The target is an HK97 gp10 family phage protein from Alphaproteobacteria.

Target sequence: MTVEKLSRDLDQQARLYERRLAEMVDQLAAAVVRGARARVLRNLKHPKDHSDLAASLRVEKDPAGDLRVITDLPYARYLEFGTRYQAARPFLTPAVEEVKVAFAGLRHRSQQE

Starting minibinder sequence: QPPGFEFLDEGGNGIALRIREAVLAALLEIIEEDEREAARMSPEEREIRRLAAERVRRRIEAR

The two are predicted to dock like this:
């Protein structure tokens, strides 16, 4: 085993892990966006607000390379968290919880085998 | 806030949700799956995988 071969094998394995991880993370973020959009379209009262908010939900990468699920629409915060005059109608938090349950279910299945 | 997901307050009226800690949890699951196959690996292969996983973890934590 040479130092060059060890370094090459390490680089190759790290790239394989990074690819697998990126695929899982992209799927996770996309699932959150899909779940949030479905809840927006199903649960909100105003048809125009439905389409604008659902369309605005997206995945972006910050300068550090971390993924974020975002919307820029100003009323999204008030719907998600509510106000003193308006009860919360969350769409993003429950989408996250659904993805976490699915992710945990896969982990439990893997550990049992 | 739920583990692996964090709402960010960036001063605007919208919402931003960071998923960085979920990335670390996903890496742990990949490592644990590989460990179930450890009996089929040479000691050299296991060490290469351990070092590779550590390198990836450090890169995520540095972000």
């Amino acid at each position: 085993m040479t130092v060059e071969k060890l370094s090459r094998d390490l680089d190759q394995q790290a790239r394989l892990y990074e690819r697998r991880l990126a695929e899982m993370v992209d799927q996770l973020a996309a699932a959150v966006v899909r779940g949030a959009r479905a809840r927006v379209l199903r649960n909100l009262k105003h048809p125009k607000d439905h389409s604008d908010l659902a369309a605005s939900l997206r995945v972006e990468k910050d300068p550090a390379g971390d993924l974020r699920v975002i919307t820029d629409l100003p009323y999204a915060r008030y719907l998600e968290f509510g106000t003193r005059y308006q009860a919360a109608r969350p769409f993003l938090t429950p989408a996250v919880e659904e993805v976490k349950v699915a992710f945990a279910g896969l982990r439990h299945r893997s550990q049992q085998e | 806030q739920p583990p692996g997901f964090e709402f960010l307050d960036e001063g605007g009226n919208g919402i931003a949700l960071r998923i960085r800690e979920a990335v670390l949890a996903a890496l742990l699951e990949i490592i644990e799956e590989d460990e179930r196959e450890a009996a089929r690996m040479s000691p050299e292969e296991r060490e290469i995988r351990r070092l590779a996983a550590e390198r990836v973890r450090r890169r995520i934590e540095a972000r």

All structures and effects on binding described here are computer predictions, not measurements.

## L27M in helix 1

The replacement L27M leaves predicted affinity about the same. Binder Leu27 rests against target Leu21, and methionine keeps that contact while also reaching target Tyr17. Either hydrophobic side chain appears to serve, and the starting design remains the parent sequence, the best so far and the basis of the next mutant.

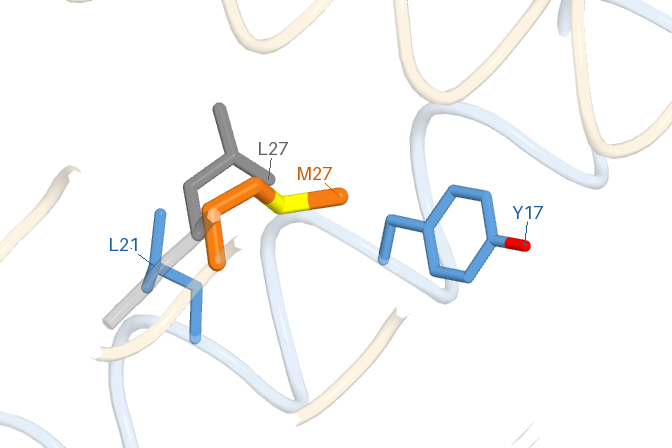
L27M beside target Tyr17 and Leu21, with the old side chain gray, the new one orange and target residues blue. Throughout, dashed lines are the polar contacts of just the one model drawn; the text follows the consensus of the predictions, so the two can differ.

## A26Q and E37R in helix 1

With A26Q and E37R together, predicted affinity is higher. Binder Ala26 touches target Met24 and Phe103, whereas Gln26 finds no stable partner in this mutant. Binder position 37 goes the other way: glutamate makes no lasting contact, but the longer arginine lies against target Gln111 and hydrogen-bonds to it. Neither replacement can be credited alone, and both enter the parent sequence.

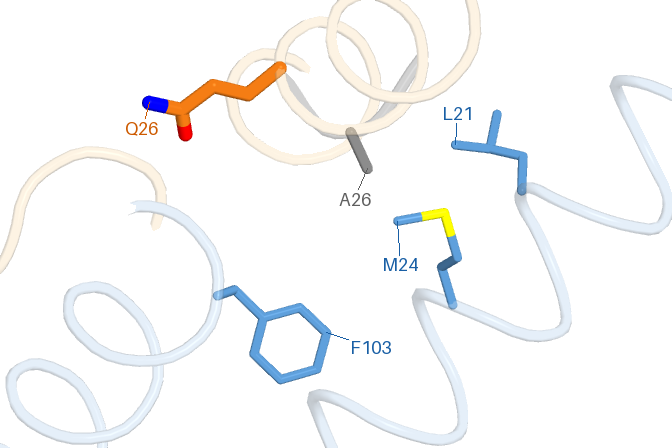
A26Q with target Leu21, Met24 and Phe103.

## I19P in strand 2

Predicted affinity is higher for I19P, which is carried forward. Binder Ile19 contacts target Leu28 and Ala29 and forms a backbone hydrogen bond with target Leu67. Proline gives these up and settles against target Val25. Meanwhile, binder Phe5 gains target Ala29 and Val32, and binder Leu17 gains target Val69. The rigid ring may help the strands seat their hydrophobic side chains, outweighing the lost bond.

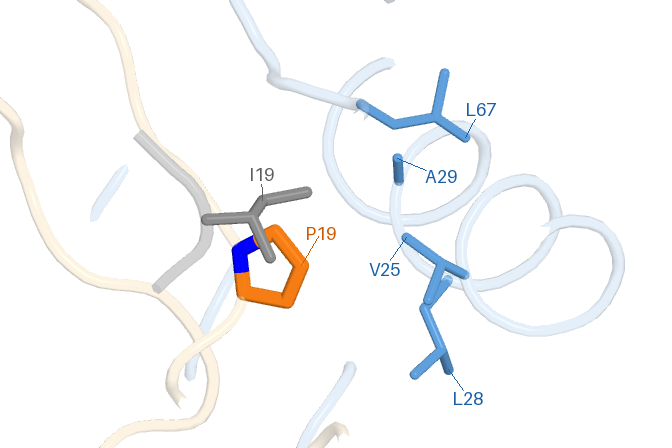
I19P with target Val25, Leu28, Ala29 and Leu67.

## I15D in strand 2

The I15D mutant has far lower predicted affinity and is discarded. Binder Ile15 pairs its backbone with target Thr71 and nestles among target Ala76, Arg77, Glu80 and Leu92. With aspartate, the binder cannot be placed reliably. A likely cause is the loss of hydrophobic packing, compounded by a negative charge near target Glu80.

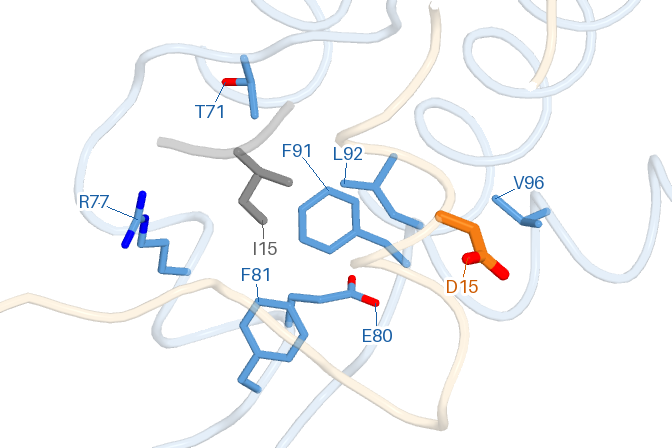
I15D overlaid on the parent's pose, with target residues including Thr71, Arg77, Glu80 and Leu92.

## L17Y in strand 2

L17Y lowers predicted affinity, so leucine stays. Tyrosine preserves the backbone hydrogen bond to target Val69, but its side chain meets target Val96 instead of Val69 and Leu92. The binder shifts, and its Phe5 moves from target Leu28, Ala29 and Val32 to Leu92 and Thr93. The larger ring probably fits poorly in the space leucine fills.

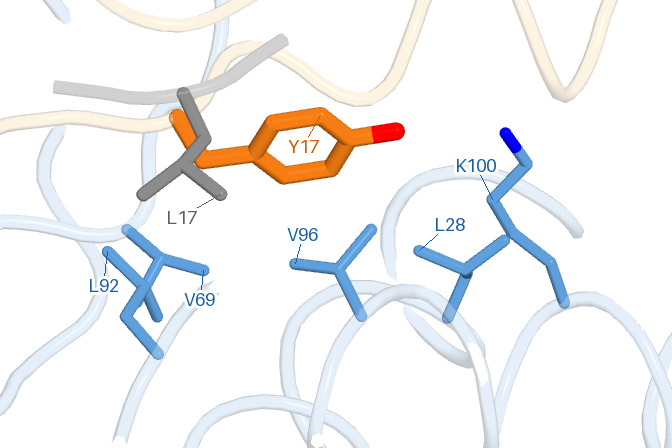
L17Y with target Leu28, Val69, Leu92, Val96 and Lys100.

## E10A between the strands

Predicted affinity hardly moves with E10A, and the parent sequence stands. Alanine removes the salt bridge from binder Glu10 to target Arg68 and offers no contact in its place. This charge pair seems to contribute little, as is common where water competes for both partners.

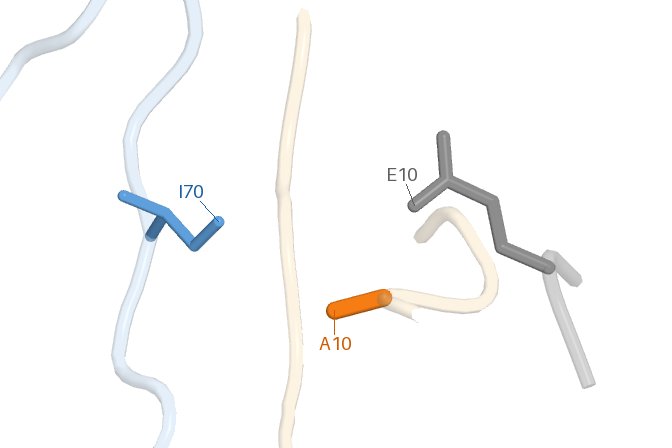
E10A near target Ile70, with the parent overlaid on the mutant's pose.

## E32M in helix 1

The replacement E32M gives higher predicted affinity and joins the parent sequence. Binder Glu32 only grazes target Tyr17, while methionine packs against it, and binder Leu24 also gains contact with target Leu21. A flexible, nonpolar side chain plausibly suits the aromatic ring better than a carboxylate does.

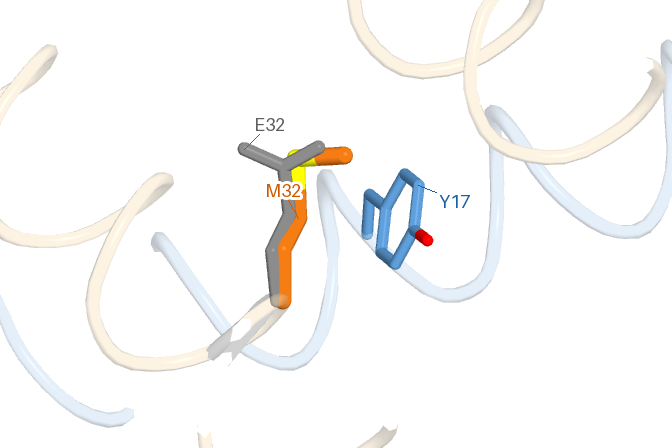
E32M beside target Tyr17.

## E35D in helix 1

For E35D, predicted affinity is essentially unchanged, and glutamate is retained. Both acids hydrogen-bond to target Tyr17. The shorter aspartate stops packing against that residue but forms a salt bridge with target Arg20, so the loss and gain may cancel.

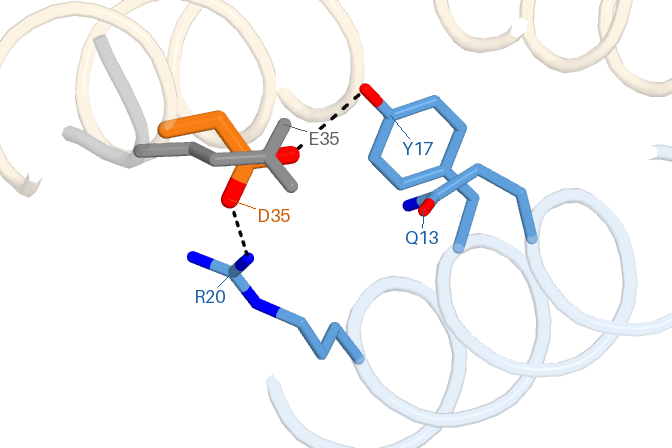
E35D with target Gln13, Tyr17 and Arg20.

## E29I in helix 1

The E29I mutant roughly matches the parent sequence in predicted affinity and is set aside. Neither glutamate nor isoleucine engages the target consistently from here, so the added hydrophobic surface apparently has nothing to cover.

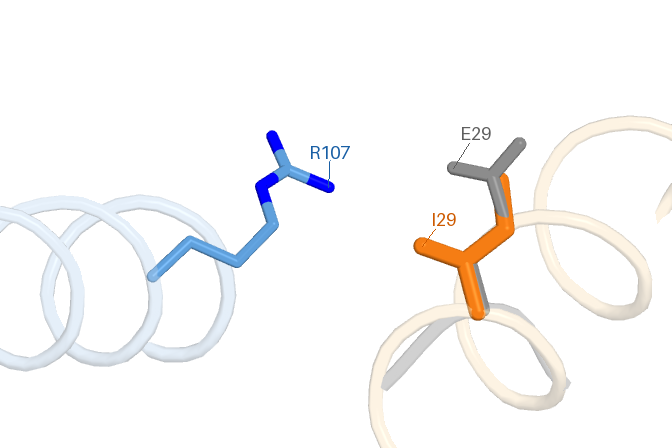
E29I with target Arg107.

## P3E in the N-terminal loop

P3E makes no appreciable difference to predicted affinity and is not kept. Binder Pro3 just brushes target Glu97 and Lys100, whereas glutamate lies along Lys100 and forms a salt bridge with it. The cost of drawing these charges away from water may offset their attraction.

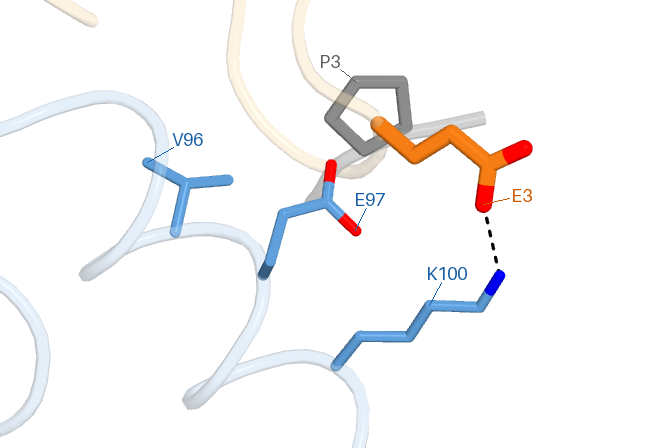
P3E with target Val96, Glu97 and Lys100.

## A52V in helix 2

Predicted affinity is lower with A52V, and the parent sequence keeps alanine. Binder Ala52 fits against target Gln13, Ala14 and Tyr17. Valine adds target Leu10, but binder Ile48 loses target Asp9, binder Arg49 loses target Gln13, and binder Arg59 loses its salt bridge to target Asp66. The branched side chain may wedge the helix out of its close fit.

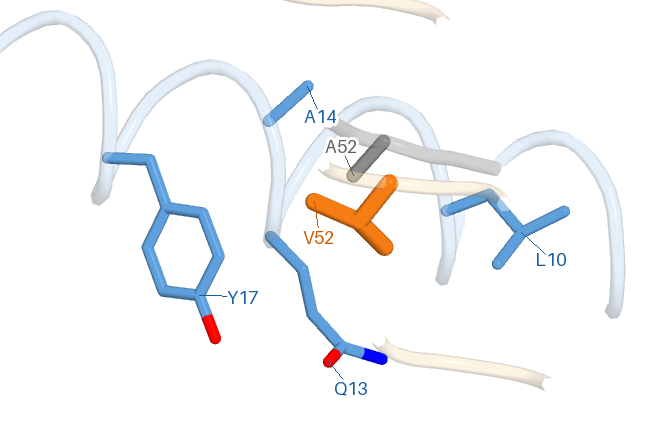
A52V with target Leu10, Gln13, Ala14 and Tyr17.

## A16V in strand 2 and V23Y in helix 1

Combining A16V with V23Y makes predicted affinity far lower, and neither is adopted. Both original residues make only marginal contact. In the mutant, binder Val16 presses on target Arg68 and Ile70, and binder Tyr23 on target Leu28 and Lys100. However, binder Phe5 loses target Leu28 and Ala29, and binder Pro19 loses target Val25. The added bulk seems to displace useful packing, though the blame cannot be assigned to either replacement alone.

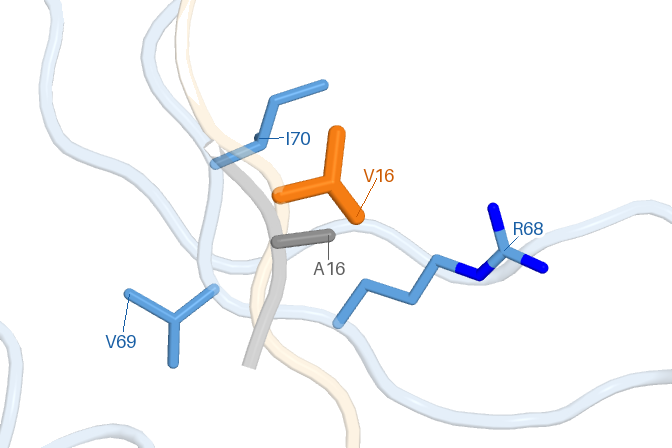
A16V with target Arg68, Val69 and Ile70.

## I15L in strand 2

With I15L, predicted affinity stays about level, so isoleucine remains. Leucine preserves the backbone bond to target Thr71 and the contacts with target Ala76, Arg77, Glu80 and Leu92, and adds Phe81. Set beside I15D, this suggests that hydrophobic character matters more here than exact branching.

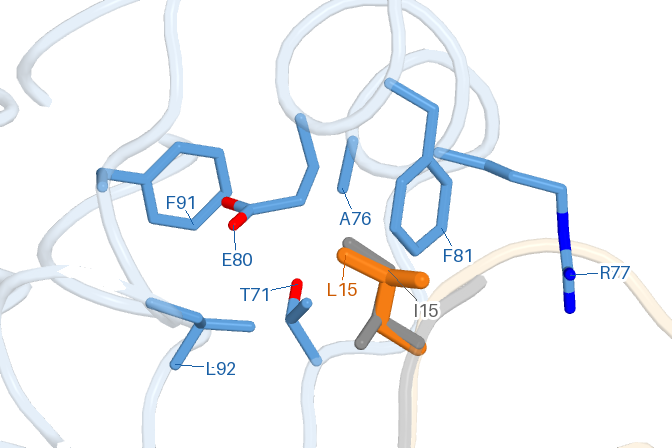
I15L with target residues including Thr71, Glu80, Phe81 and Leu92.

## L8E between the strands

L8E yields far lower predicted affinity and is dropped. Binder Leu8 only skims target Arg68, and glutamate turns this into a salt bridge. Yet binder Phe5 loses target Ala29 and Val32, and binder Leu17 no longer packs against target Val69. The new charge pair may come at the price of unseating the strands.

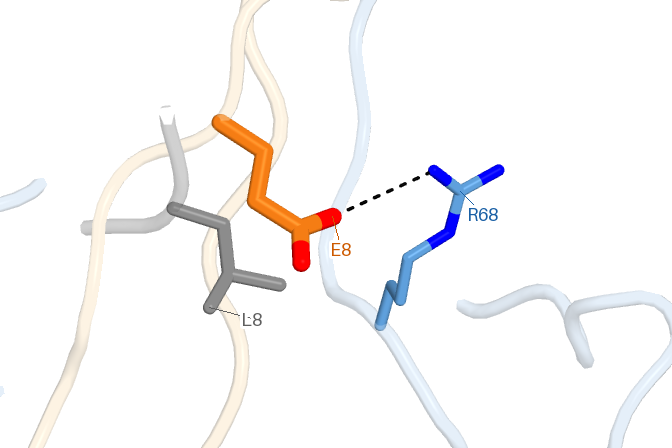
L8E beside target Arg68.

## R49Q in helix 2

Predicted affinity for R49Q is similar to that of the parent sequence, which stays as it is. Binder Arg49 leans on target Gln13 and Tyr17. Glutamine leaves the former but stays against the latter and hydrogen-bonds to it, apparently an even exchange.

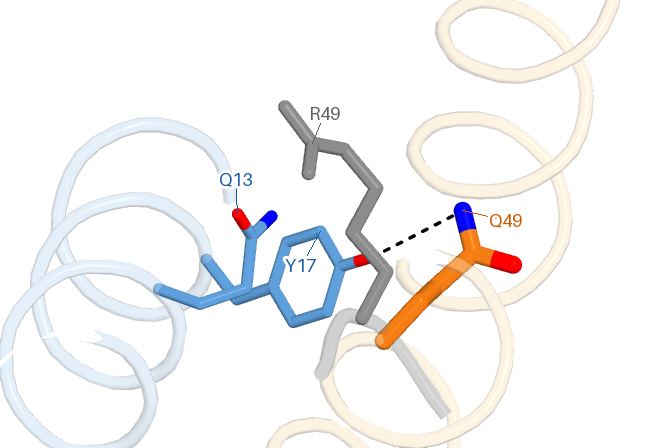
R49Q with target Gln13 and Tyr17.

## E29A in helix 1

The replacement E29A has little effect on predicted affinity and is not carried forward. Like glutamate and isoleucine, alanine has no persistent target partner here, which suggests that this side chain matters little to the interface.

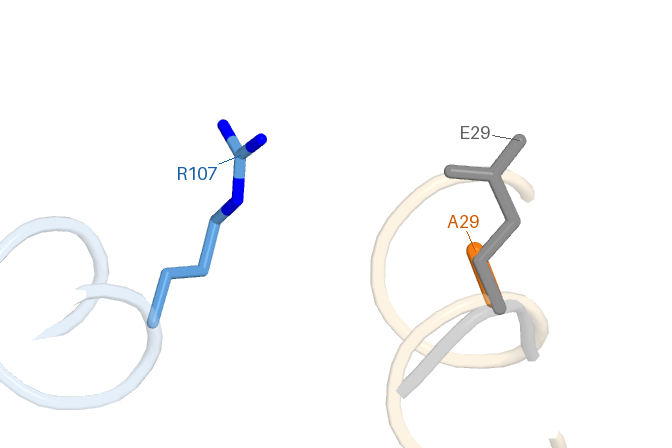
E29A with target Arg107.

## The design and its target

The best design carries I19P, A26Q, E32M and E37R, and its predicted affinity is far higher than that of the starting design.

Final sequence: QPPGFEFLDEGGNGIALRPREAVLAQLLEIIMEDERRAARMSPEEREIRRLAAERVRRRIEAR

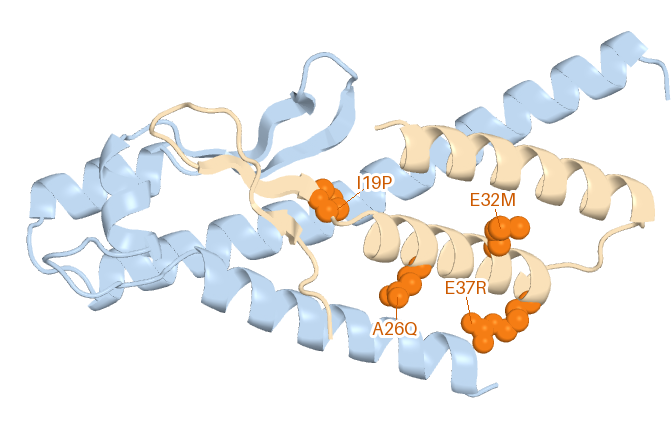
The final complex, with the target pale blue, the binder pale orange and side chains that differ from the start as orange spheres.

The predictions favor a binder whose second strand pairs with the target backbone at Val69 and Thr71, supported by hydrophobic side chains. Binder position 15 suits isoleucine or leucine, position 17 prefers leucine to tyrosine, and position 19 prefers proline to isoleucine. Binder Phe7 covers target Phe81 and Leu92, while binder Phe5 covers target Leu28, Ala29 and Val32, a fit disturbed in several mutants with lower predicted affinity.

In the modelled helices, binder Leu27 and Ile31 cover target Leu21 and Met24, and methionine is favored at binder position 32, against target Tyr17. Binder position 52 does better small. Binder Gln26 and Arg37 are favored as a pair, with Gln26 ending up against target Phe103 and Arg37 bonded to the backbone of target Ser110. Binder Arg55 and Arg59 meet acidic target residues, though neither is tested.

The predictions argue against aspartate at binder position 15, glutamate at 8, and extra bulk at 17, at 52, or at 16 and 23 together. New salt bridges from binder positions 3, 8 and 35 bring no predicted gain, so preserving the close hydrophobic fit appears to matter more than adding charge pairs.